Sequence edits to a nanobody directed at the dinitrogenase iron-molybdenum cofactor protein

Target, dinitrogenase iron-molybdenum cofactor protein: MIKMSTKKIAFPGTVEGLNGELVGHFGHTPTFLTIEYDENTKAVITVEVIQNSPHEQGGCMTPVMLLKNNGVSEVVVGGIGQRPLMGFIQVGIEPYRGIQGTIKQNFEAFKQNLLKKLSQATCQH

Starting nanobody, numbered sequentially along the chain: EVQLVESGGGLVQAGESLRLSCAASGSLSGLVLIGWYRQPPGKQREGVAAISSRGILLYAESVKGRFAISKANAKNTVYLQMNSLRPEDTAVYYCKVDLIEDEYWGQGTQVTVSS

Folding the sequences together gives this model.
Amino acid sequence: MIKMSTKKIAFPGTVEGLNGELVGHFGHTPTFLTIEYDENTKAVITVEVIQNSPHEQGGCMTPVMLLKNNGVSEVVVGGIGQRPLMGFIQVGIEPYRGIQGTIKQNFEAFKQNLLKKLSQATCQH
Amino acid sequence: EVQLVESGGGLVQAGESLRLSCAASGSLSGLVLIGWYRQPPGKQREGVAAISSRGILLYAESVKGRFAISKANAKNTVYLQMNSLRPEDTAVYYCKVDLIEDEYWGQGTQVTVSS
Repeated sequence: MIKMSTKKIAFPGTVEGLNGELVGHFGHTPTFLTIEYDENTKAVITVEVIQNSPHEQGGCMTPVMLLKNNGVSEVVVGGIGQRPLMGFIQVGIEPYRGIQGTIKQNFEAFKQNLLKKLSQATCQH
Repeated sequence: EVQLVESGGGLVQAGESLRLSCAASGSLSGLVLIGWYRQPPGKQREGVAAISSRGILLYAESVKGRFAISKANAKNTVYLQMNSLRPEDTAVYYCKVDLIEDEYWGQGTQVTVSS
């Protein structure tokens, strides 16, 4: 039986989408861009945009729960406070430190295992 | 292949409105975003407004409340309604389509806002 295994990785984003710079602060990003990809081949299946304060959530949901409810398993951030970081780990979302560059460049770096996992880092510059 | 044709640019006075159109032809399979960029004189190209494949509207902060992006489903055409125009909105406006693996640009249309 051939079983398709997919994962979804999220990036704080802007109107410029995949070619926009990774937004440096996780806190109040207005949107996330998500990439659903094949876990084995890393082929992209879908790319979608999520509003951080959409009408459907009523503006009360934390970004951590927003991403969890959207089936996200990984997130790439430029900077993140301890509380959201612990929140990601608690709900099973793996946080990664992004690099300076576009979302597309960060996804390529992620596919090459070039991004540092933040779940194992406690203090960094 | 995707082809994009912009229209609707021109010279207007500050406070006036313009409506840009972008007609897309070809396959939009794998669409991520369709929308508008602009290049002001002597500056880098910047994103203005976009619509996601699922209809989420995105705007640059500088145009929120003044510009509105929309899509005519039957025509595969994207519009940018630009209200309360300011001289700093002067730029070449480009339509752009982002697909998962590729991007396509229109040729651009000039918008000039005089005081």

All structures and binding outcomes described here were computed, and none was measured.

1. The Ile56 to Met edit was predicted to reduce affinity greatly relative to the starting nanobody, which remained the incumbent, or best design so far. In CDR2, Ile56 had packed against target Gln51, whereas the edited nanobody could not be placed reliably on the target. A compact, branched side chain may have suited this spot on a target strand better than the longer, more flexible methionine.

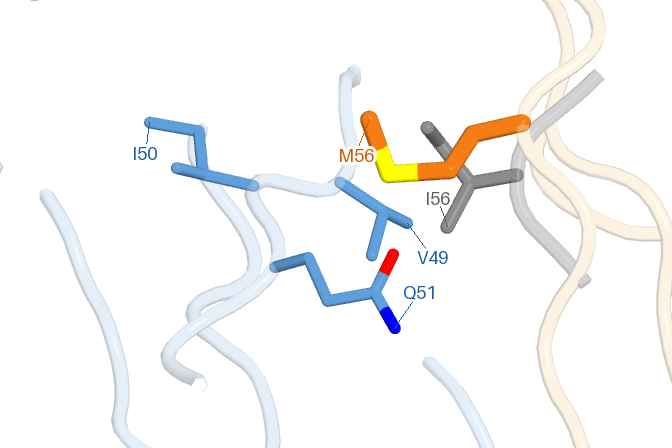
Ile56 to Met beside target Val49, Ile50 and Gln51, with the old side chain in gray, the new one in orange and target residues in blue. Throughout, dashed lines are the polar contacts of just the one model drawn; a bond that most other predictions lack is treated as absent in the text.

2. By the model's reckoning, the design combining Leu33 to Arg, Ser52 to Thr and Leu58 to Ile was a far weaker binder than the incumbent. Binder Leu33, in CDR1, had only grazed the target. In CDR2, Ser52 had rested on target Val49, and Leu58 on target Val15, Thr31 and Val49. No dependable complex emerged after editing. Added charge or altered branching may have disturbed this largely nonpolar patch, but the three effects could not be separated.

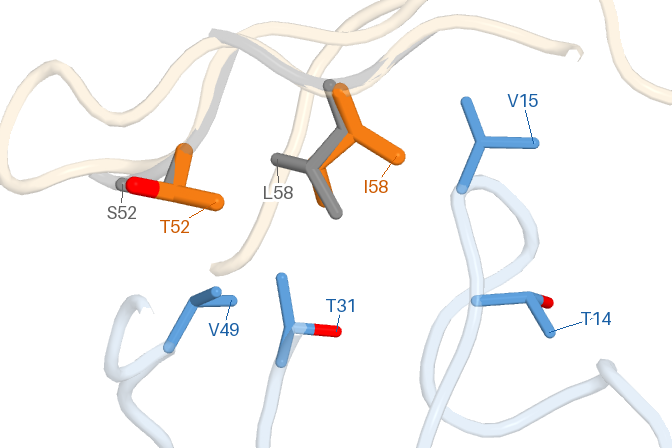
Leu58 to Ile and Ser52 to Thr, overlaid on the earlier pose, with target Thr14, Val15, Thr31 and Val49.

3. With Tyr59 to Trp, predicted affinity was diminished versus the incumbent. Both aromatic side chains at this CDR2 position made only marginal contact with target Val15, and the nanobody's framework Tyr37 gained a hydrogen bond to the backbone of target Glu16. These contacts did not explain the decline.

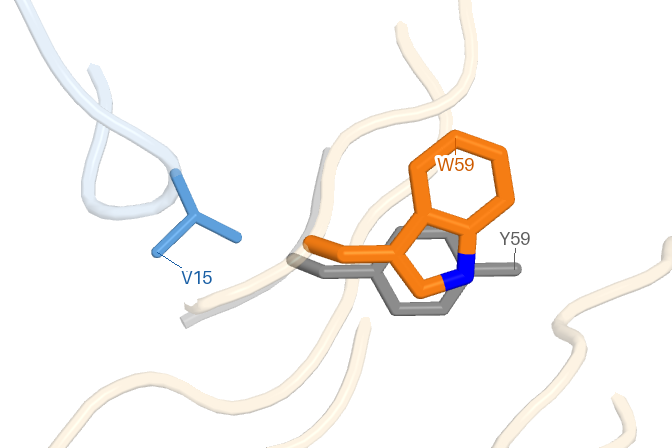
Tyr59 to Trp, shown with target Val15.

4. Following Arg54 to Pro, modelled binding was sharply reduced relative to the incumbent. Arg54, in CDR2, had packed against target Glu48 and formed a salt bridge with it, while the proline design had no well-defined bound position. Proline carries no charge and restricts the backbone, so loss of the ion pair, distortion of the loop or both could have been responsible.

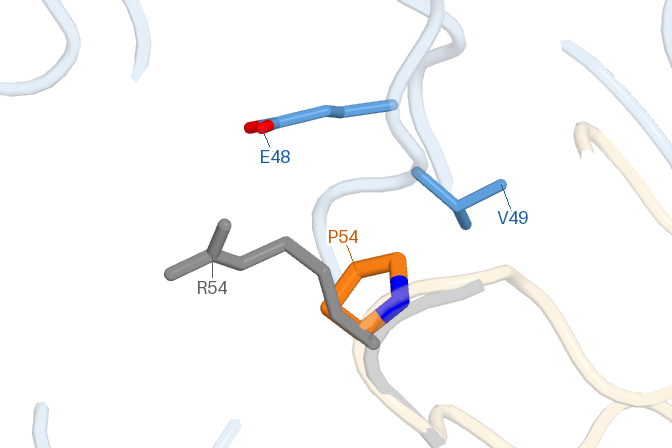
Arg54 to Pro, superimposed on the earlier pose, with target Glu48 and Val49.

5. Arg54 to Lys, when placed in the incumbent, shifted predicted binding favorably, and the edit was carried forward. Lysine preserved both the packing and the salt bridge with target Glu48. Together with design 4, this suggested that a positive side chain suited the position opposite that carboxylate. The unchanged contacts did not reveal why lysine was preferred to arginine.

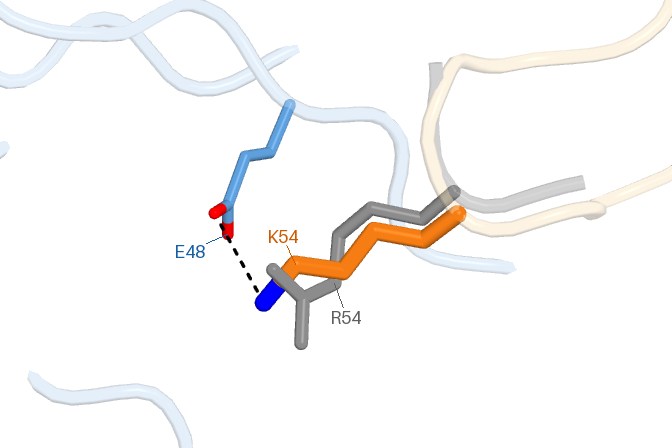
Arg54 to Lys next to target Glu48.

6. The computed effect of Asp98 to Glu on binding, judged against the incumbent, was an improvement. In the incumbent, Asp98 of CDR3 had merely brushed target Glu16 and Asn19. Glu98 packed against target Gly17 and Leu18 and hydrogen-bonded to the Leu18 backbone, while binder Tyr37 gained a hydrogen bond to the backbone of target Val15. The extra methylene probably let the carboxylate reach the main chain of this target loop. Glu98 joined Lys54 in the new incumbent.

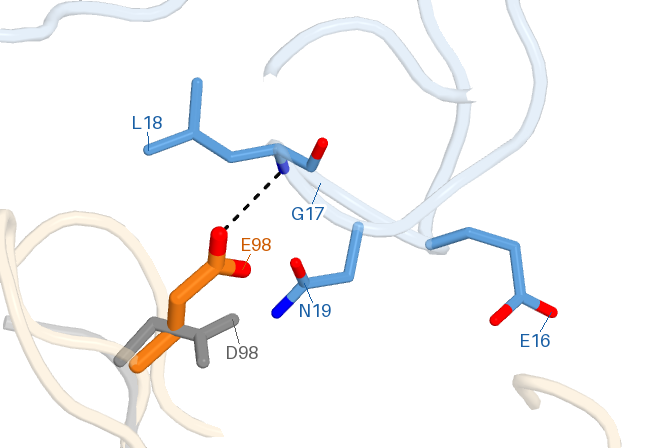
Asp98 to Glu alongside target Glu16, Gly17, Leu18 and Asn19.

7. In the modelled complex, Glu103 to Asp was an approximately affinity-neutral edit, and the incumbent was kept. The shorter CDR3 side chain still hydrogen-bonded to target Asn19. Binder Tyr37 moved its hydrogen bond from the backbone of target Val15 to that of Glu16, and binder Glu98 lost its packing against target Gly17, with no evident net cost.

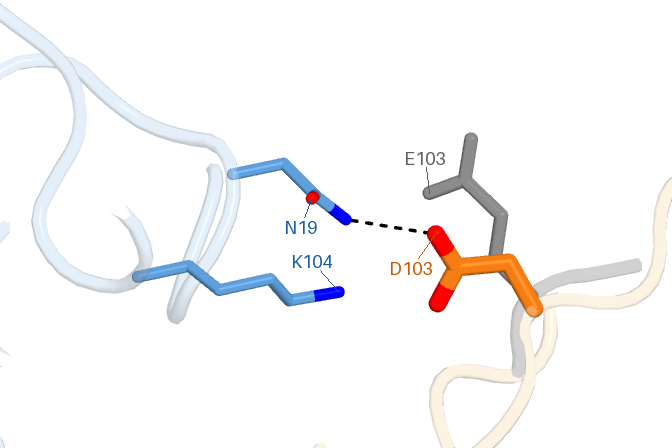
Glu103 to Asp with target Asn19 and Lys104.

8. The model rated the Leu57 to Pro design about as good a binder as the incumbent, which it did not replace. Either residue at this CDR2 position lay at the fringe of the interface, just reaching target Gln51. Although binder Tyr37 no longer packed against target Glu16, the nanobody appeared to accommodate proline here much more readily than at position 54.

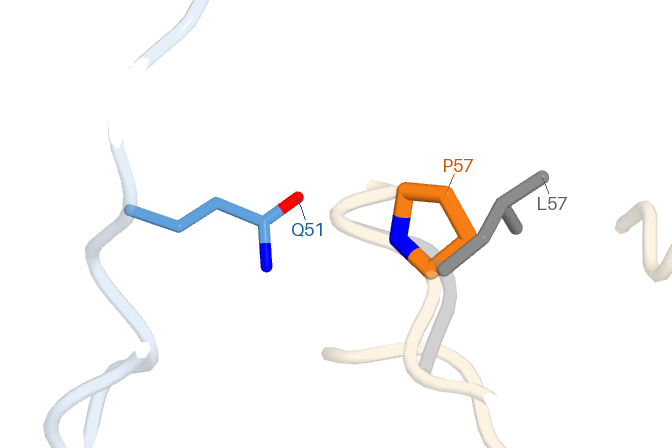
Leu57 to Pro near target Gln51.

9. With Ser53 to Arg, predicted affinity stayed near that of the incumbent, and the edit was not adopted. Ser53, in CDR2, had made little contact with target Val47. Arg53 formed a salt bridge with target Glu48, but binder Lys54 lost its own bridge to that residue. One ion pair had apparently been exchanged for another.

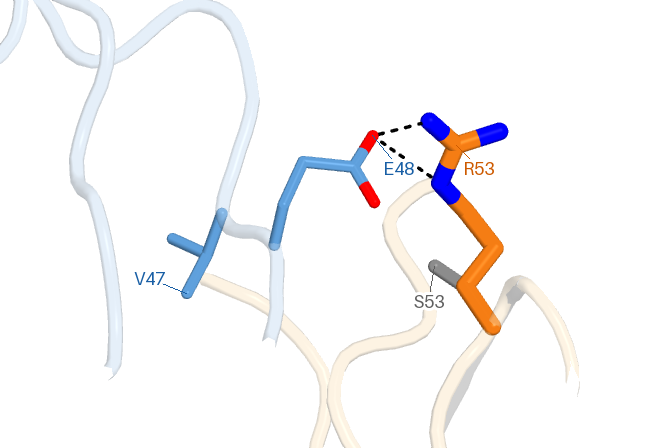
Ser53 to Arg beside target Val47 and Glu48.

10. After Leu31 to Ile, Leu33 to Phe and Leu58 to Gly, computed binding fell far below that of the incumbent. The two CDR1 leucines had touched the target only lightly, whereas binder Leu58 had packed against target Val15 and Val49. The new complex was too uncertain for contacts to be assigned. Removing the side chain that covered two valines was a plausible cause, although the CDR1 edits may also have contributed.

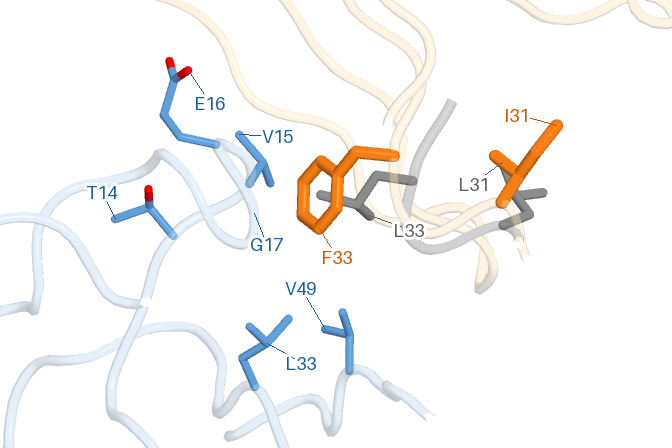
Binder edits Leu33 to Phe and Leu31 to Ile, with target Thr14, Val15, Glu16, Gly17, Leu33 and Val49.

11. Val32 to Ile, Lys54 to Arg and Glu103 to Pro, placed together in the incumbent, shifted predicted binding very unfavorably. In CDR1, Ile32 kept the contact with target Val47 and added target Leu18. Arg54 retained the salt bridge to target Glu48 but not the packing, and Pro103 lost the hydrogen bond to target Asn19. Binder Ile56 gained contact with target Ile50, while binder Tyr37 and Glu98 changed as in design 7. Reversing the favorable edit of design 5 and constraining CDR3 may both have cost affinity, and the effect of Ile32 itself was unresolved.

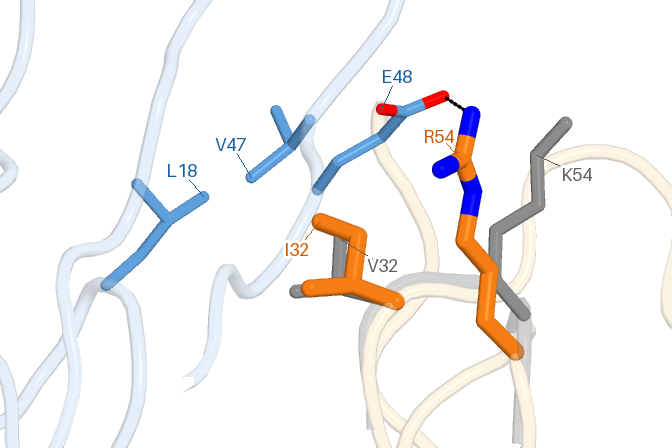
Val32 to Ile and Lys54 to Arg with target Leu18, Val47 and Glu48.

12. The modelled effect of Val32 to Pro, Ser53 to Leu and Ile56 to Val was a large reduction in binding against the incumbent. Binder Val32 had sat against target Val47, which Ser53 only skimmed, and binder Ile56 against target Val49 and Gln51. No convincing bound arrangement was found for the edited design. Two packing contacts along one target strand may have been weakened at once, but no single edit could be blamed.

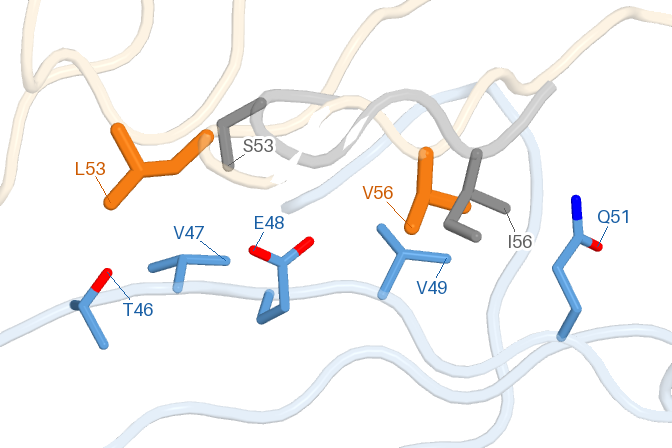
Ile56 to Val and Ser53 to Leu with target Thr46, Val47, Glu48, Val49 and Gln51.

13. With Glu103 to Pro alone, predicted affinity was greatly diminished versus the incumbent. Pro103 scarcely reached target Asn19, and the hydrogen bond from this position disappeared, although binder Glu98 gained one to the same asparagine. The other changes at binder Tyr37 and Glu98 matched those tolerated in design 7. Proline may therefore have imposed an unsuitable backbone shape on CDR3, and it could have accounted for much of the loss in design 11.

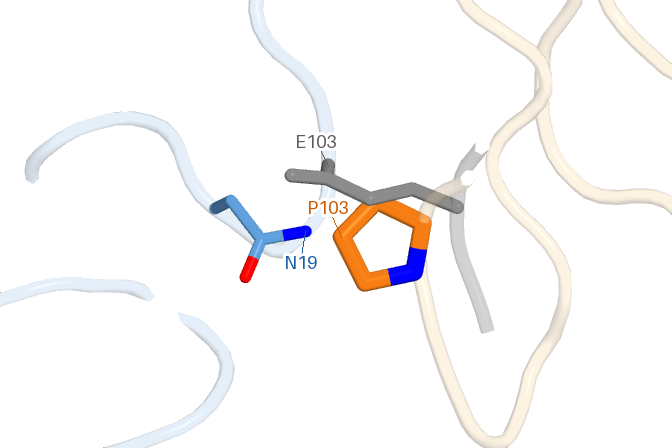
Glu103 to Pro, shown with target Asn19.

14. Following Leu57 to Asp, computed binding was essentially unaltered, and the incumbent stood. Aspartate, like leucine, made only glancing contact with target Gln51, and no other contacts changed. The tolerance of both an acid and a proline suggested that this side chain contributed little to the interface.

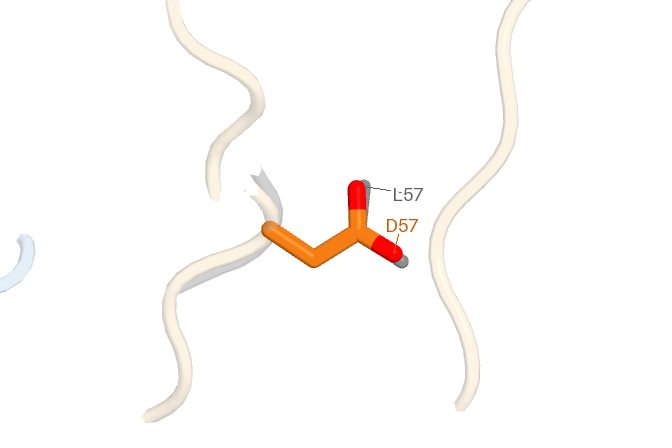
Leu57 to Asp, with no target residue near enough to be drawn.

15. Glu103 to Leu, when introduced into the incumbent, left predicted binding about where it was and was not retained. Leucine gave up the hydrogen bond to target Asn19, but binder Glu98 gained bonds to that residue's side chain and backbone, and binder Val32 gained packing against target Leu18. The bond from position 103 thus seemed dispensable or replaceable, which supported a backbone explanation for the proline result.

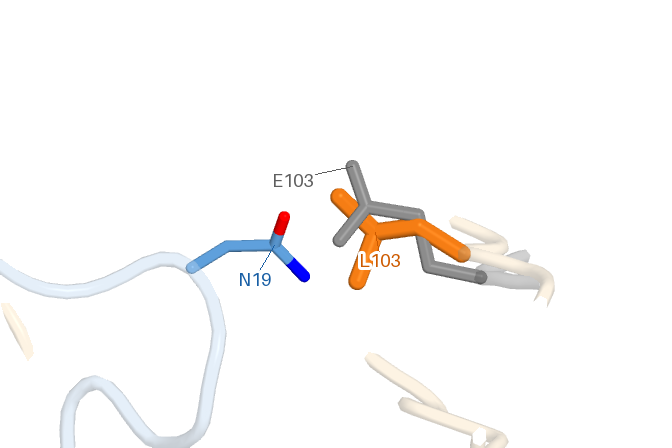
Glu103 to Leu near target Asn19.

16. Judged against the incumbent, the combined effect of Ser53 to Arg, Lys96 to His and Ile100 to Met was an improvement in predicted binding, and all three were carried forward. In CDR3, Ile100 had packed against target Val44, in a loop, whereas Met100 lay against target strand residues Thr46 and Val47. Binder position 96 traded a faint contact with target Glu16 for one with Asn19. Arg53 again formed a salt bridge with target Glu48, and binder Tyr37 lost its hydrogen bond to the target Val15 backbone. Since Arg53 alone had been neutral, methionine's reach onto the strand was a reasonable explanation, but a role for His96 or for the combination could not be excluded.

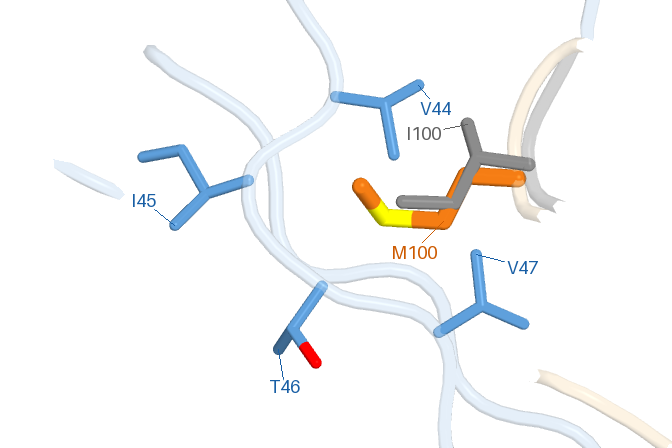
Ile100 to Met alongside target Val44, Ile45, Thr46 and Val47.

17. Ser52 to Asn, Arg53 to Lys and Glu98 to Arg were together predicted to be strongly affinity-reducing relative to the new incumbent. The original residues had respectively packed against target Val49, paired with target Glu48 and engaged target Gly17 and Leu18. Their replacements yielded no trustworthy complex. Arginine could not have accepted a backbone hydrogen bond as glutamate could, making the charge reversal a likely contributor, though it was not tested alone.

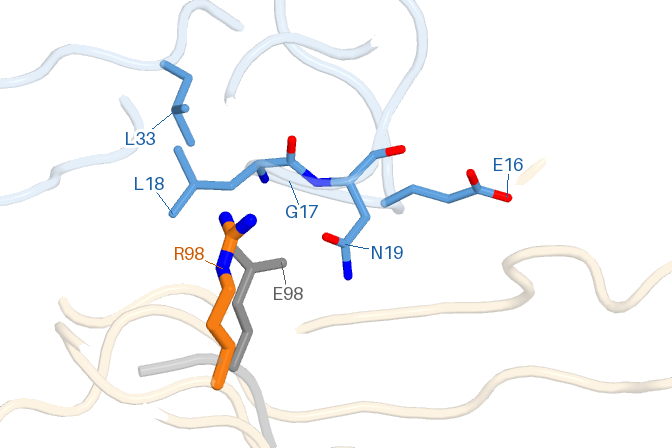
Glu98 to Arg, overlaid on the earlier pose, with target Glu16, Gly17, Leu18, Asn19 and Leu33.

18. By the model's estimate, the design with Ser52 to Asp, Leu58 to Glu and Glu101 to Asp was a much weaker binder than the incumbent. Binder Ser52 and Leu58 had both contacted target Val49, with Leu58 also covering target Val15 and Thr31, while Glu101 in CDR3 had no consistent partner. The edited nanobody's position on the target was uncertain. Burying two carboxylates against a mostly nonpolar surface would probably have been costly, although the edits were not examined separately.

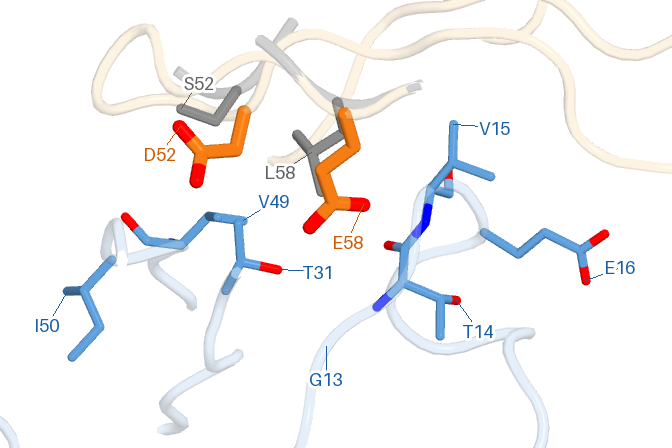
Leu58 to Glu and Ser52 to Asp, superimposed on the earlier pose, with target residues including Val15, Glu16, Thr31 and Val49.

The best design overall was design 16, which carried Ser53 to Arg, Arg54 to Lys, Lys96 to His, Asp98 to Glu and Ile100 to Met. It was predicted to bind far better than the starting nanobody, and its interface was modelled with confidence.

Final nanobody: EVQLVESGGGLVQAGESLRLSCAASGSLSGLVLIGWYRQPPGKQREGVAAISRKGILLYAESVKGRFAISKANAKNTVYLQMNSLRPEDTAVYYCHVELMEDEYWGQGTQVTVSS

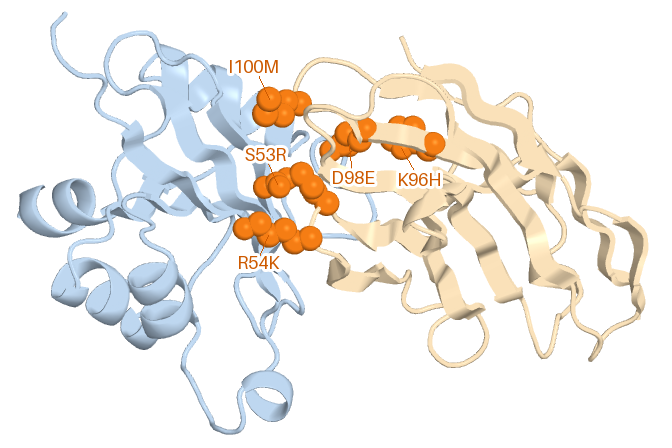
The whole final complex, with the target in pale blue, the nanobody in pale orange and side chains differing from the start as orange spheres.

Taken together, the predictions favored uncharged packing over the target's Val15, Val47 and Val49. The nanobody supplied this with Val32 against target Val47, a small Ser52 against target Val49, a branched Ile56 against target Val49 and Gln51, Leu58 across target Val15, Thr31 and Val49, and Met100 against target Thr46 and Val47. Of these positions, only 56 was edited alone, so the other preferences were less certain.

At the polar sites, the predictions favored positive charge near target Glu48, where Lys54 packed and Arg53 provided the final salt bridge. They also favored an acid at binder position 98 long enough to reach the backbone of target Leu18. The same target loop was held at Glu16 by framework Tyr37 and the backbone of binder Gly47, neither of which was edited, and at Asn19 by binder Glu103.

Binder position 57 tolerated proline or aspartate, and position 103 tolerated aspartate or leucine. The predictions argued against proline at 54 or 103, methionine at 56 and tryptophan at 59. On the weaker evidence of combined edits, they also argued against acids at 52 and 58, removal of the Leu58 side chain and positive charge at 98.